# Editing a minibinder against a bacterial PIG-L family deacetylase

Target, a PIG-L family deacetylase or one domain of it: MRIACVFAHQDDEKACLATLLRLRAERGAEIAFIATTNGDKGMSWDPSIPLAEAAVVREREMSAVAAALGGSYVCLGEPDQFLFDAPRVRLALIEALRAAAPDLIFTHNPAEYSVDHDATARLTTHAALMTTIASVETNSPALARVPAIFHCDPGPGHGFDGTHFVTFDEAVADKKARIVRLHDSQMAVMRELRGVDYADLQRDADRQTGARLVQPYAEVFRPCLMERRIPTASLLP

Starting design, a 79-residue minibinder: GKIRFYFDAEDGYKYIVVLIQNPDMDPILGVNAEKDDDGEFYVEVPAEDLPSDDYTLTIIASKGIRSEVLAEVKVRIDQ

A model of the two together, with the target as the first chain:
Amino acid sequence: MRIACVFAHQDDEKACLATLLRLRAERGAEIAFIATTNGDKGMSWDPSIPLAEAAVVREREMSAVAAALGGSYVCLGEPDQFLFDAPRVRLALIEALRAAAPDLIFTHNPAEYSVDHDATARLTTHAALMTTIASVETNSPALARVPAIFHCDPGPGHGFDGTHFVTFDEAVADKKARIVRLHDSQMAVMRELRGVDYADLQRDADRQTGARLVQPYAEVFRPCLMERRIPTASLLP
Amino acid sequence: GKIRFYFDAEDGYKYIVVLIQNPDMDPILGVNAEKDDDGEFYVEVPAEDLPSDDYTLTIIASKGIRSEVLAEVKVRIDQ
Repeated sequence: MRIACVFAHQDDEKACLATLLRLRAERGAEIAFIATTNGDKGMSWDPSIPLAEAAVVREREMSAVAAALGGSYVCLGEPDQFLFDAPRVRLALIEALRAAAPDLIFTHNPAEYSVDHDATARLTTHAALMTTIASVETNSPALARVPAIFHCDPGPGHGFDGTHFVTFDEAVADKKARIVRLHDSQMAVMRELRGVDYADLQRDADRQTGARLVQPYAEVFRPCLMERRIPTASLLP
Repeated sequence: GKIRFYFDAEDGYKYIVVLIQNPDMDPILGVNAEKDDDGEFYVEVPAEDLPSDDYTLTIIASKGIRSEVLAEVKVRIDQ
């Protein structure tokens, strides 16, 4: 099973990270991470840091996350906060998806708090459909099938009606937390600006989702059902 | 104290990062590589972060768009 994770920023994979850990361990899943933006506005607590240096820090951190999952990472390089669905960006995402050749995609919910998240979700839906169209030419060959797509929980305030829960235990929650901590810049942002441990905050969110099922932890998803051209896929029980 | 791990790599990478994992493959740290005065690459880690155990170091580097794994090295720390 081949999985592509298409997110706007370097840390957004936290929404499915426990699911990825379980899919890798239990199903031998191969994981490719694709970031649409370079995350260069994500170190704003220190305005003396040049945007180009911030982008390198975020890329290093995401490369370590990918390696921890035995996976790959590619960044499309659009500036953080300024992602648009333009022909160049769409073709770059189609190429990245063709190169990854996924059976299944995780991405943002279309209704999100961030304009980059909204744009990434819409880009991903359209790019996935276009991966099979041979007249859309990229360096990698067209896919034989459209990948299945799951949208990740955007958090409170967006009316997300999740339908697919993946539960997990303390051991998986601990592994997830260690991977989240590899985003040192984001750990620092949350500590400096809000006085919280970012990994603990994510664990608490997963605990709240799990409580709905009387389980220790869960992540929750909703399948993309647009256009009947997107196939169904199973997740973990 | 501190612990250093030295390794060989070519020049010209935009960055080099070392992922340190315990025997269960849990990530412990992601550490930026530096050069010493002799031009040798190393990573430096607080000794309290690496209790006595076996570890796997994954050396990851990038020249631009895509990262690559240069090596995986197993080390034993005894302290």

The site on the target comprised a helical stretch from V56 to L69, a strand from S72 to C75, and a second helical patch bearing K175, R178, I179 and L182. All structures and binding effects described here were computed, and none was measured.

In the starting design, binder Y15 lay against target V56, E59, R60 and S63, hydrogen bonding to the last, while binder K14 formed a salt bridge with E59. Binder L19 and I60 covered the small side chains around target A67, and binder N32 rested on R60. At the second patch, binder D26 paired with K175 and binder P27 packed against nearby residues. Each step edited the working design, meaning the best binder up to that point.

## L29F/I65V

L29F/I65V was evaluated for its effect on binding, and the predicted call was neutral. Binder position 29, on the third strand, only grazed target L182 as either leucine or phenylalanine, so the ring found little extra surface. Loop residue I65 had brushed target E59 and Y73 to C75, whereas V65 made a main-chain hydrogen bond with C75. The pair brought no net benefit and was not kept.

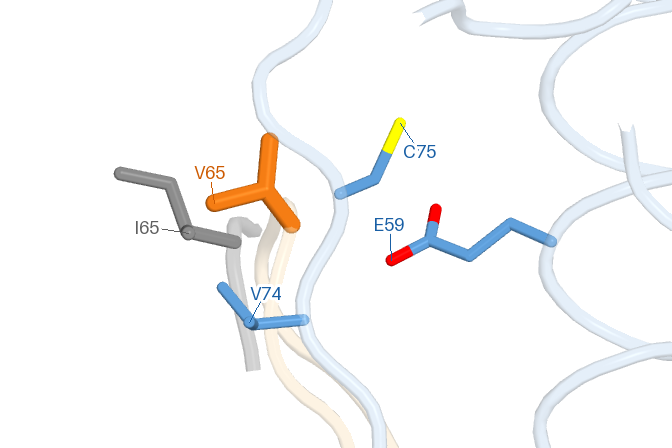
I65V near target E59, V74 and C75, with the old side chain in gray, the new one in orange and target residues in blue. Throughout, dashed lines are the polar contacts of just the one model drawn; some don't hold up in repeat predictions, and the text doesn't count them.

## I65Y

The I65Y variant roughly kept the predicted binding strength of the working design. The larger tyrosine packed against target I34, V74, A96, A99 and A100, with a backbone hydrogen bond to S72. These contacts belonged to a different pose of the binder, however, so they were not simply added to the existing interface. Isoleucine was retained.

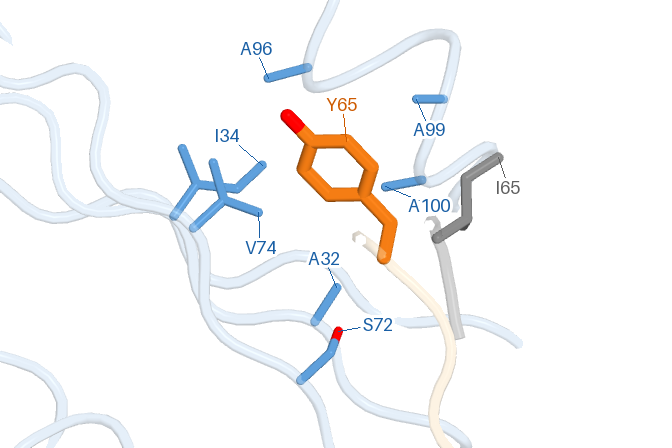
I65Y with target I34, S72, V74, A96, A99 and A100, the old binder laid onto the new pose.

## Q21S

Our calculations indicated that Q21S disfavored complex formation. Binder Q21, on the second strand, had made only slight contact with target A68, yet the serine variant could not be placed with confidence. Shortening the side chain may have cost useful reach, although so light a contact hardly explained the result. The edit was dropped.

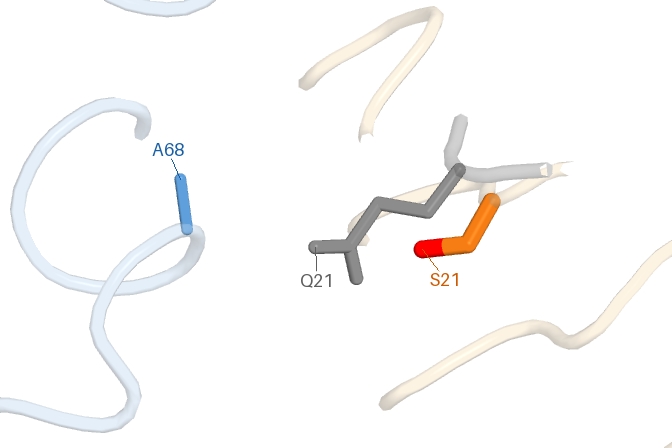
Q21S beside target A68.

## L19V

The predicted verdict on L19V was reduced binding. Binder L19 projected from the second strand onto target A67, A68 and L182, bridging the two helical patches. With valine, no reliable pose emerged. In this version of the binder, the shorter side chain may have been unable to fill that nonpolar space, and leucine stayed.

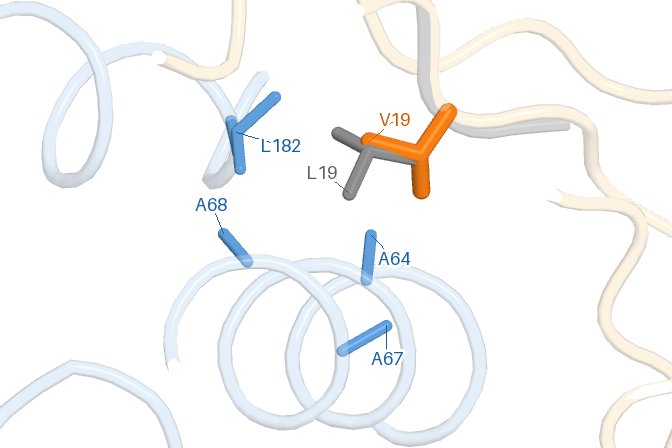
L19V with target A64, A67, A68 and L182, the variant laid onto the earlier design's pose.

## S67L

When S67L was evaluated, the computed call was unfavorable. Binder S67, on the seventh strand, sat lightly against target S63 and Y73, and leucine left the binding mode uncertain. A bulky, nonpolar side chain plausibly fitted poorly beside the target strand, whose exposed backbone offers hydrogen bonds. Serine was kept.

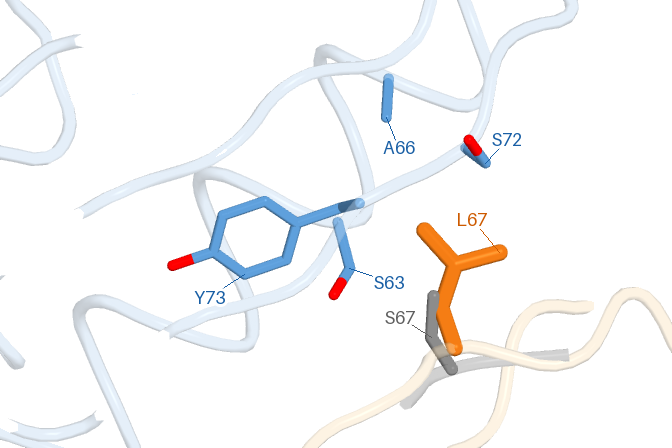
S67L among target S63, A66, S72 and Y73.

## V17I

The V17I variant was predicted to lose strength against the working design. Binder V17, on the second strand, just reached target R60, and adding one methylene group left no dependable pose. Crowding was a possible cause, but the sparse contacts did not establish it. The edit was discarded.

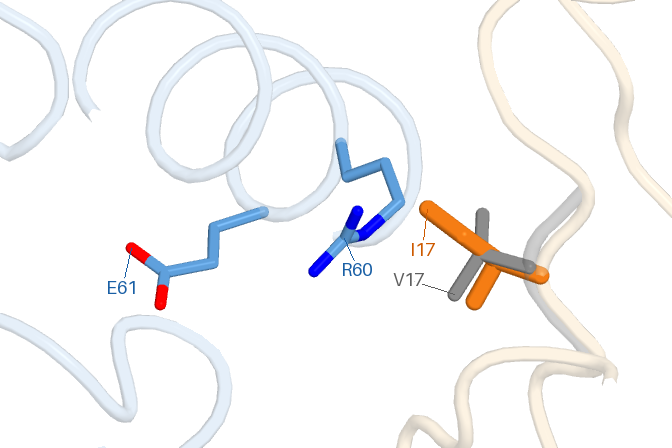
V17I near target R60 and E61, the variant laid onto the earlier design's pose.

## N32D

Calculation indicated that N32D favored complex formation. Asparagine on the binder's third strand had merely packed against target R60. Aspartate, almost identical in shape, preserved that packing and added a salt bridge to the positively charged guanidinium group. Elsewhere, binder I65 settled against target V74 and binder S67 against Y73. The charge pair and the closer fit along the target strand may both have helped, and N32D entered the working design.

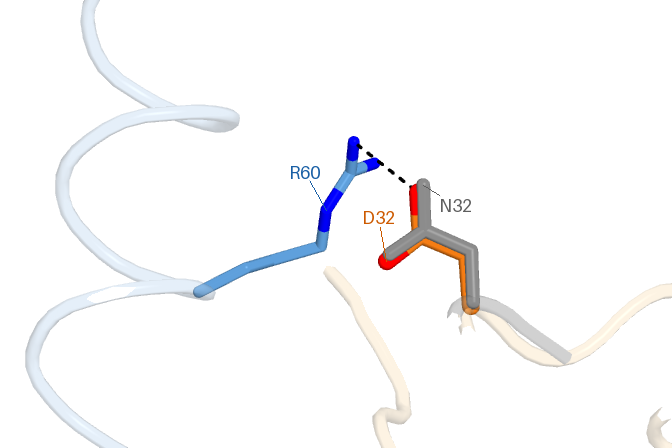
N32D beside target R60.

## Y15V/L19E/I65L

The modelled verdict on Y15V/L19E/I65L was greatly reduced binding, with no trustworthy pose. Valine removed the ring and hydroxyl with which binder Y15 engaged the target helix. Glutamate put a charge where binder L19 had met nonpolar A67, A68 and L182, and leucine reshaped the residue lying on target V74. The first two looked the most disruptive chemically, but their effects were not separated. All three were dropped.

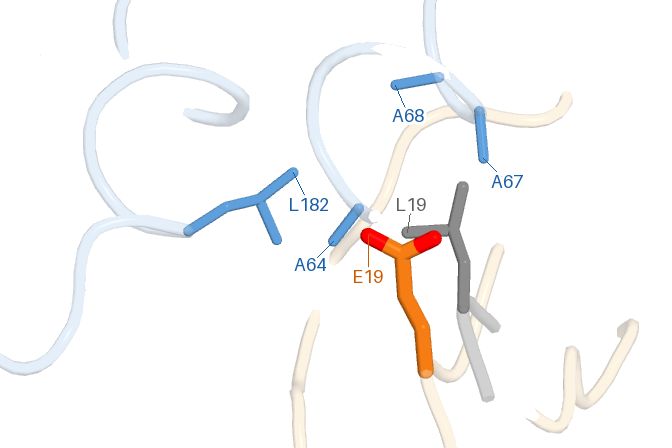
L19E facing target A64, A67, A68 and L182.

## Y15W/L19N/D32F

Y15W/L19N/D32F was assessed next, and the predicted call was strongly unfavorable. The variant had no convincing placement on the target. Tryptophan enlarged binder position 15 and lacked the hydroxyl suited to target S63, asparagine brought a polar amide to the alanine patch, and phenylalanine could not form the salt bridge with target R60. Any of these could have contributed, and none was carried forward.

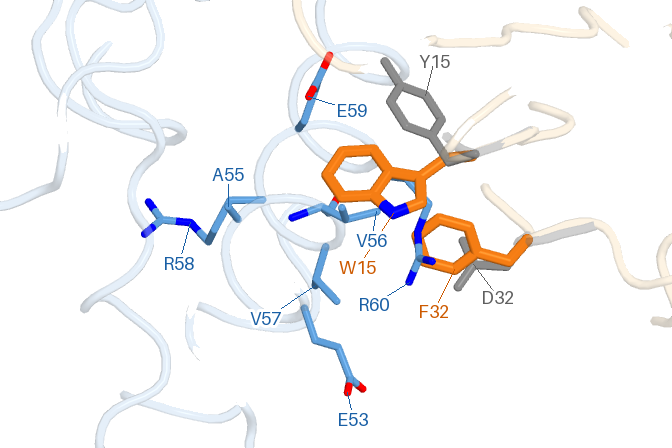
Y15W and D32F along target residues E53 to R60, the variant laid onto the earlier design's pose.

## I60V/I65N/S67N

The I60V/I65N/S67N variant gained predicted strength over the working design. On the binder's sixth strand, V60 only skimmed target S63 and A67, where isoleucine had packed. N65 kept no steady contact, giving up both the packing on target V74 and the main-chain bond with C75. N67 still lay against target Y73 and hydrogen bonded to its backbone, where serine had made a main-chain bond, and binder K14 gained packing on target V56.

Since much of this amounted to lost contact, the interface did not readily explain the gain. The three edits were adopted together, with none individually credited.

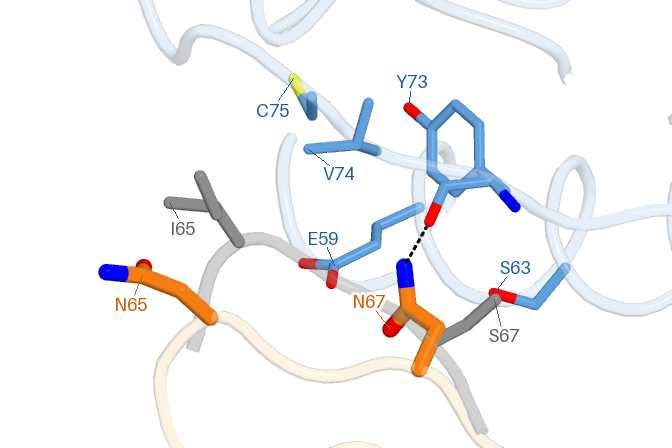
S67N and I65N with target E59, S63, Y73, V74 and C75.

## A33N/E40R/V69F

Our calculations indicated that A33N/E40R/V69F strongly disfavored complex formation, leaving the pose unresolved. None of these binder positions, in a loop and on the fifth and seventh strands respectively, had touched the target consistently, so no lost contact accounted for the result. The charge reversal or the added bulk may have disturbed the binder's own structure. The set was rejected.

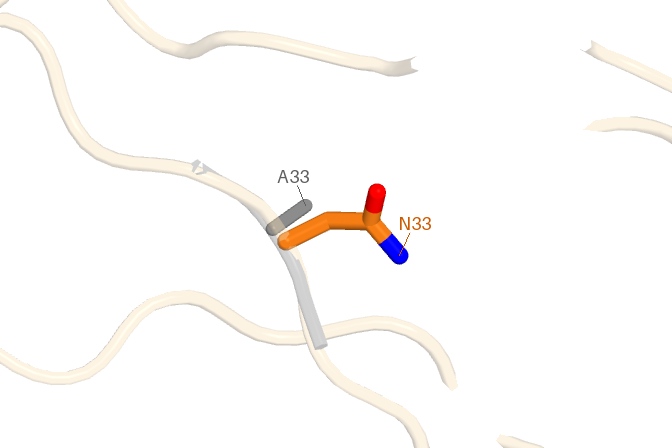
A33N, with no target residue close enough to be drawn.

## K14F/Y15R

The verdict on K14F/Y15R was a large predicted reduction in binding. Binder K14 and Y15 had held the target helix through a salt bridge to E59, a hydrogen bond to S63 and broad packing. The variant took a different pose, with F14 against target M226, E227 and R228, and R15 against L225 and bonded to the backbone of E227 and I230. Losing the lysine charge and placing an arginine near target R60 may together have made the original site unattractive. Neither edit was kept.

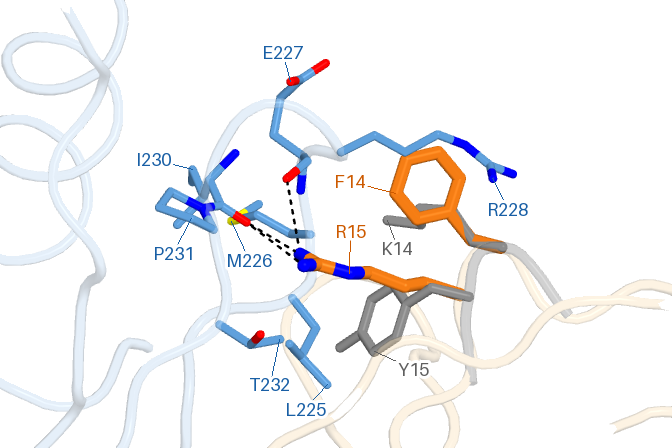
Y15R and K14F with target L225 to R228 and I230 to T232, the old binder laid onto the new pose.

## G30A/N65R

G30A/N65R was evaluated, and the computed call was favorable. On the binder's third strand, G30 had grazed target L182, and alanine added a faint contact with A64. Unlike the asparagine before it, R65 made the main-chain hydrogen bond with target C75 and packed against C75 and L76, as the long aliphatic stem of arginine allows. Binder Y15 also gained a hydrogen bond to target E59, while binder K14 lost its packing on V56.

Renewed attachment to the target strand was a plausible reason, although replacing a flexible glycine might also have steadied the binder. Both edits joined the working design.

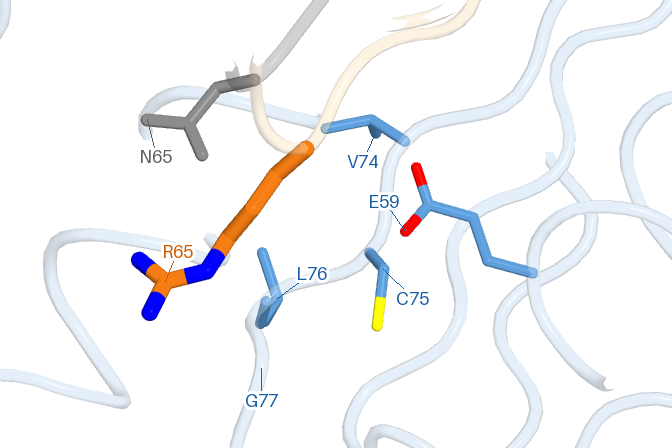
N65R with target E59 and V74 to G77.

## L19V in the edited background

This time, the L19V variant gained greatly in predicted strength over the working design. Valine gave up leucine's contact with target L182 and packed on A64, A67 and A68. The surroundings rearranged as well: binder Q21 hydrogen bonded to the backbone of target A68, and binder M25 packed on target L21. The backbone bond from binder D24 moved from target K175 to R178, while the salt bridge from binder D26 to K175 and the packing of binder P27 on R178 were lost.

The same edit had been unfavorable in the starting design, so valine was not inherently superior. The intervening changes at binder positions 30, 32, 60, 65 and 67 presumably allowed a seating in which a compact side chain suited the flat alanine surface. L19V was carried forward.

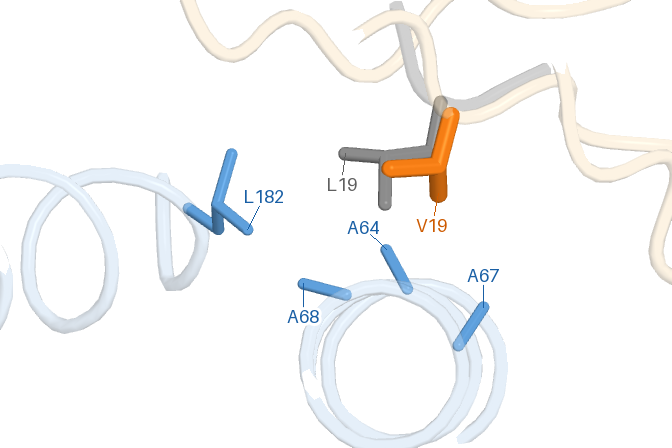
L19V with target A64, A67, A68 and L182.

## D32N

Calculation indicated that D32N was roughly neutral toward complex formation. The salt bridge with target R60 gave way to a hydrogen bond and packing, and binder R65 picked up contact with target G77. Although aspartate had helped earlier, a neutral hydrogen-bonding partner appeared sufficient in this more developed interface. D32 remained in the working design.

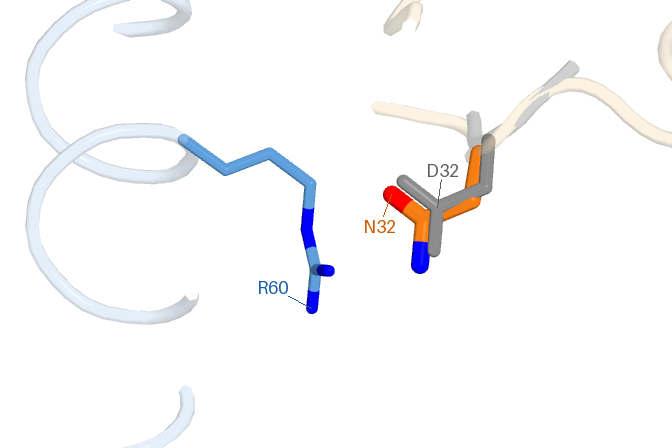
D32N beside target R60.

## N67S

The predicted verdict on N67S was essentially unchanged binding. Serine reproduced what asparagine did at target Y73: main-chain pairing, a further hydrogen bond to its backbone, and packing. Binder R65 again gained contact with target G77. Either small polar residue therefore seemed to serve here, and N67 was retained.

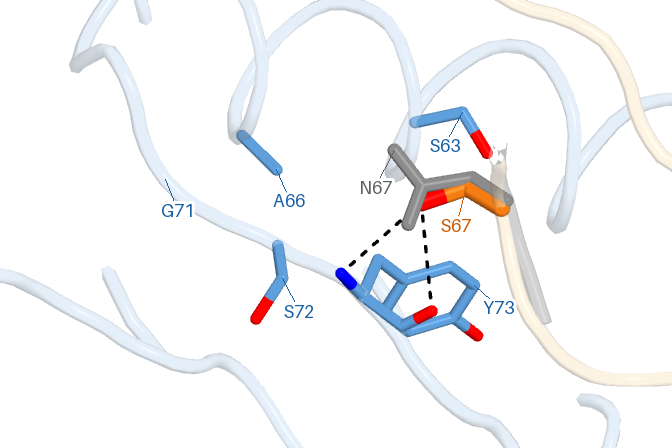
N67S with target S63, A66, G71, S72 and Y73.

## D32A

On evaluation of D32A, the modelled call was unfavorable. Alanine still packed on target R60 but offered neither a salt bridge nor a side-chain hydrogen bond. Binder V19 lost its packing on target A67 and A68, binder D24 left R178 and, with D26, returned to K175, and binder Y15 regained V56. Set beside the tolerated asparagine, this suggested that a polar link to R60 helped hold the newer seating. The edit was not adopted.

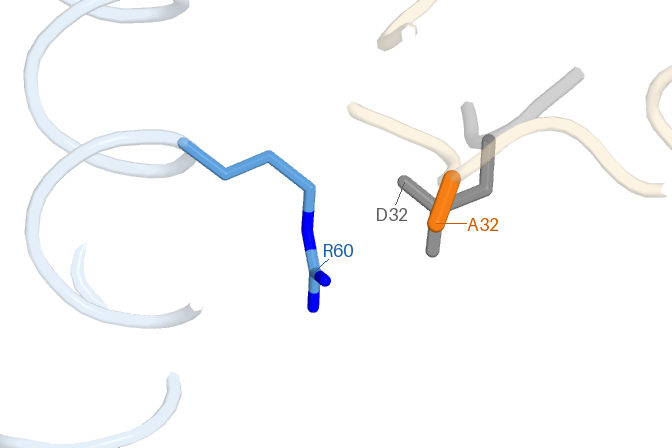
D32A beside target R60.

## Q21M

The Q21M variant lost a great deal of predicted strength against the working design. Methionine, similar in length to glutamine, still packed on target A68 but could not replace the amide's hydrogen bond to its backbone. Binder V19 lost A67 and A68, and binder Y15 lost its bond to target E59, while binder D24 and D26 returned to K175 and binder P27 packed on A68. Together with the serine result, this suggested that the position needed both reach and polarity. Glutamine was kept.

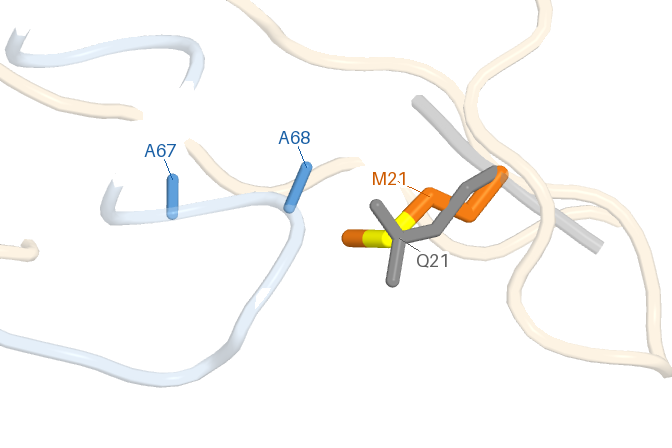
Q21M with target A67 and A68.

## The resulting design and the target's preferences

The best design overall carried L19V/G30A/N32D/I60V/I65R/S67N. It was predicted to bind far better than the starting design, with a confidently modelled interface.

Final design: GKIRFYFDAEDGYKYIVVVIQNPDMDPILAVDAEKDDDGEFYVEVPAEDLPSDDYTLTIVASKGRRNEVLAEVKVRIDQ

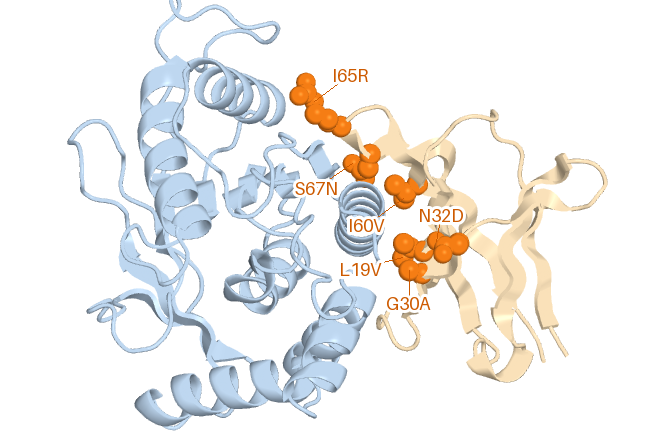
The whole final complex, with the target in pale blue, the binder in pale orange and side chains that differ from the start as orange spheres.

Along the target's V56 to L69 helix, the predictions favored binder K14 paired with E59 and binder Y15 bonded to E59 and S63, although these two were only ever altered in combinations. Target R60 was best met by valine at binder position 17 and by aspartate or, in the later interface, asparagine at 32. The patch of A64, A67 and A68 suited a nonpolar residue at binder position 19, with valine preferred only once the other edits were present. Beside it, the predictions favored glutamine at 21, reaching the backbone of A68.

On either side, the preferred model paired binder R65 and a small polar residue at 67 with the backbone of target C75 and Y73. The binder's D24 to I28 segment gathered around target R178, with a salt bridge from D26 and nonpolar packing from M25 and I28.

The predictions argued against serine or methionine at binder position 21, alanine at 32, isoleucine at 17 and leucine at 67, and against combinations that replaced Y15 or put polar groups at 19. Overall, they favored compact side chains over the alanine patch, surrounded by well-placed polar contacts, with each edit judged in the background that would carry it.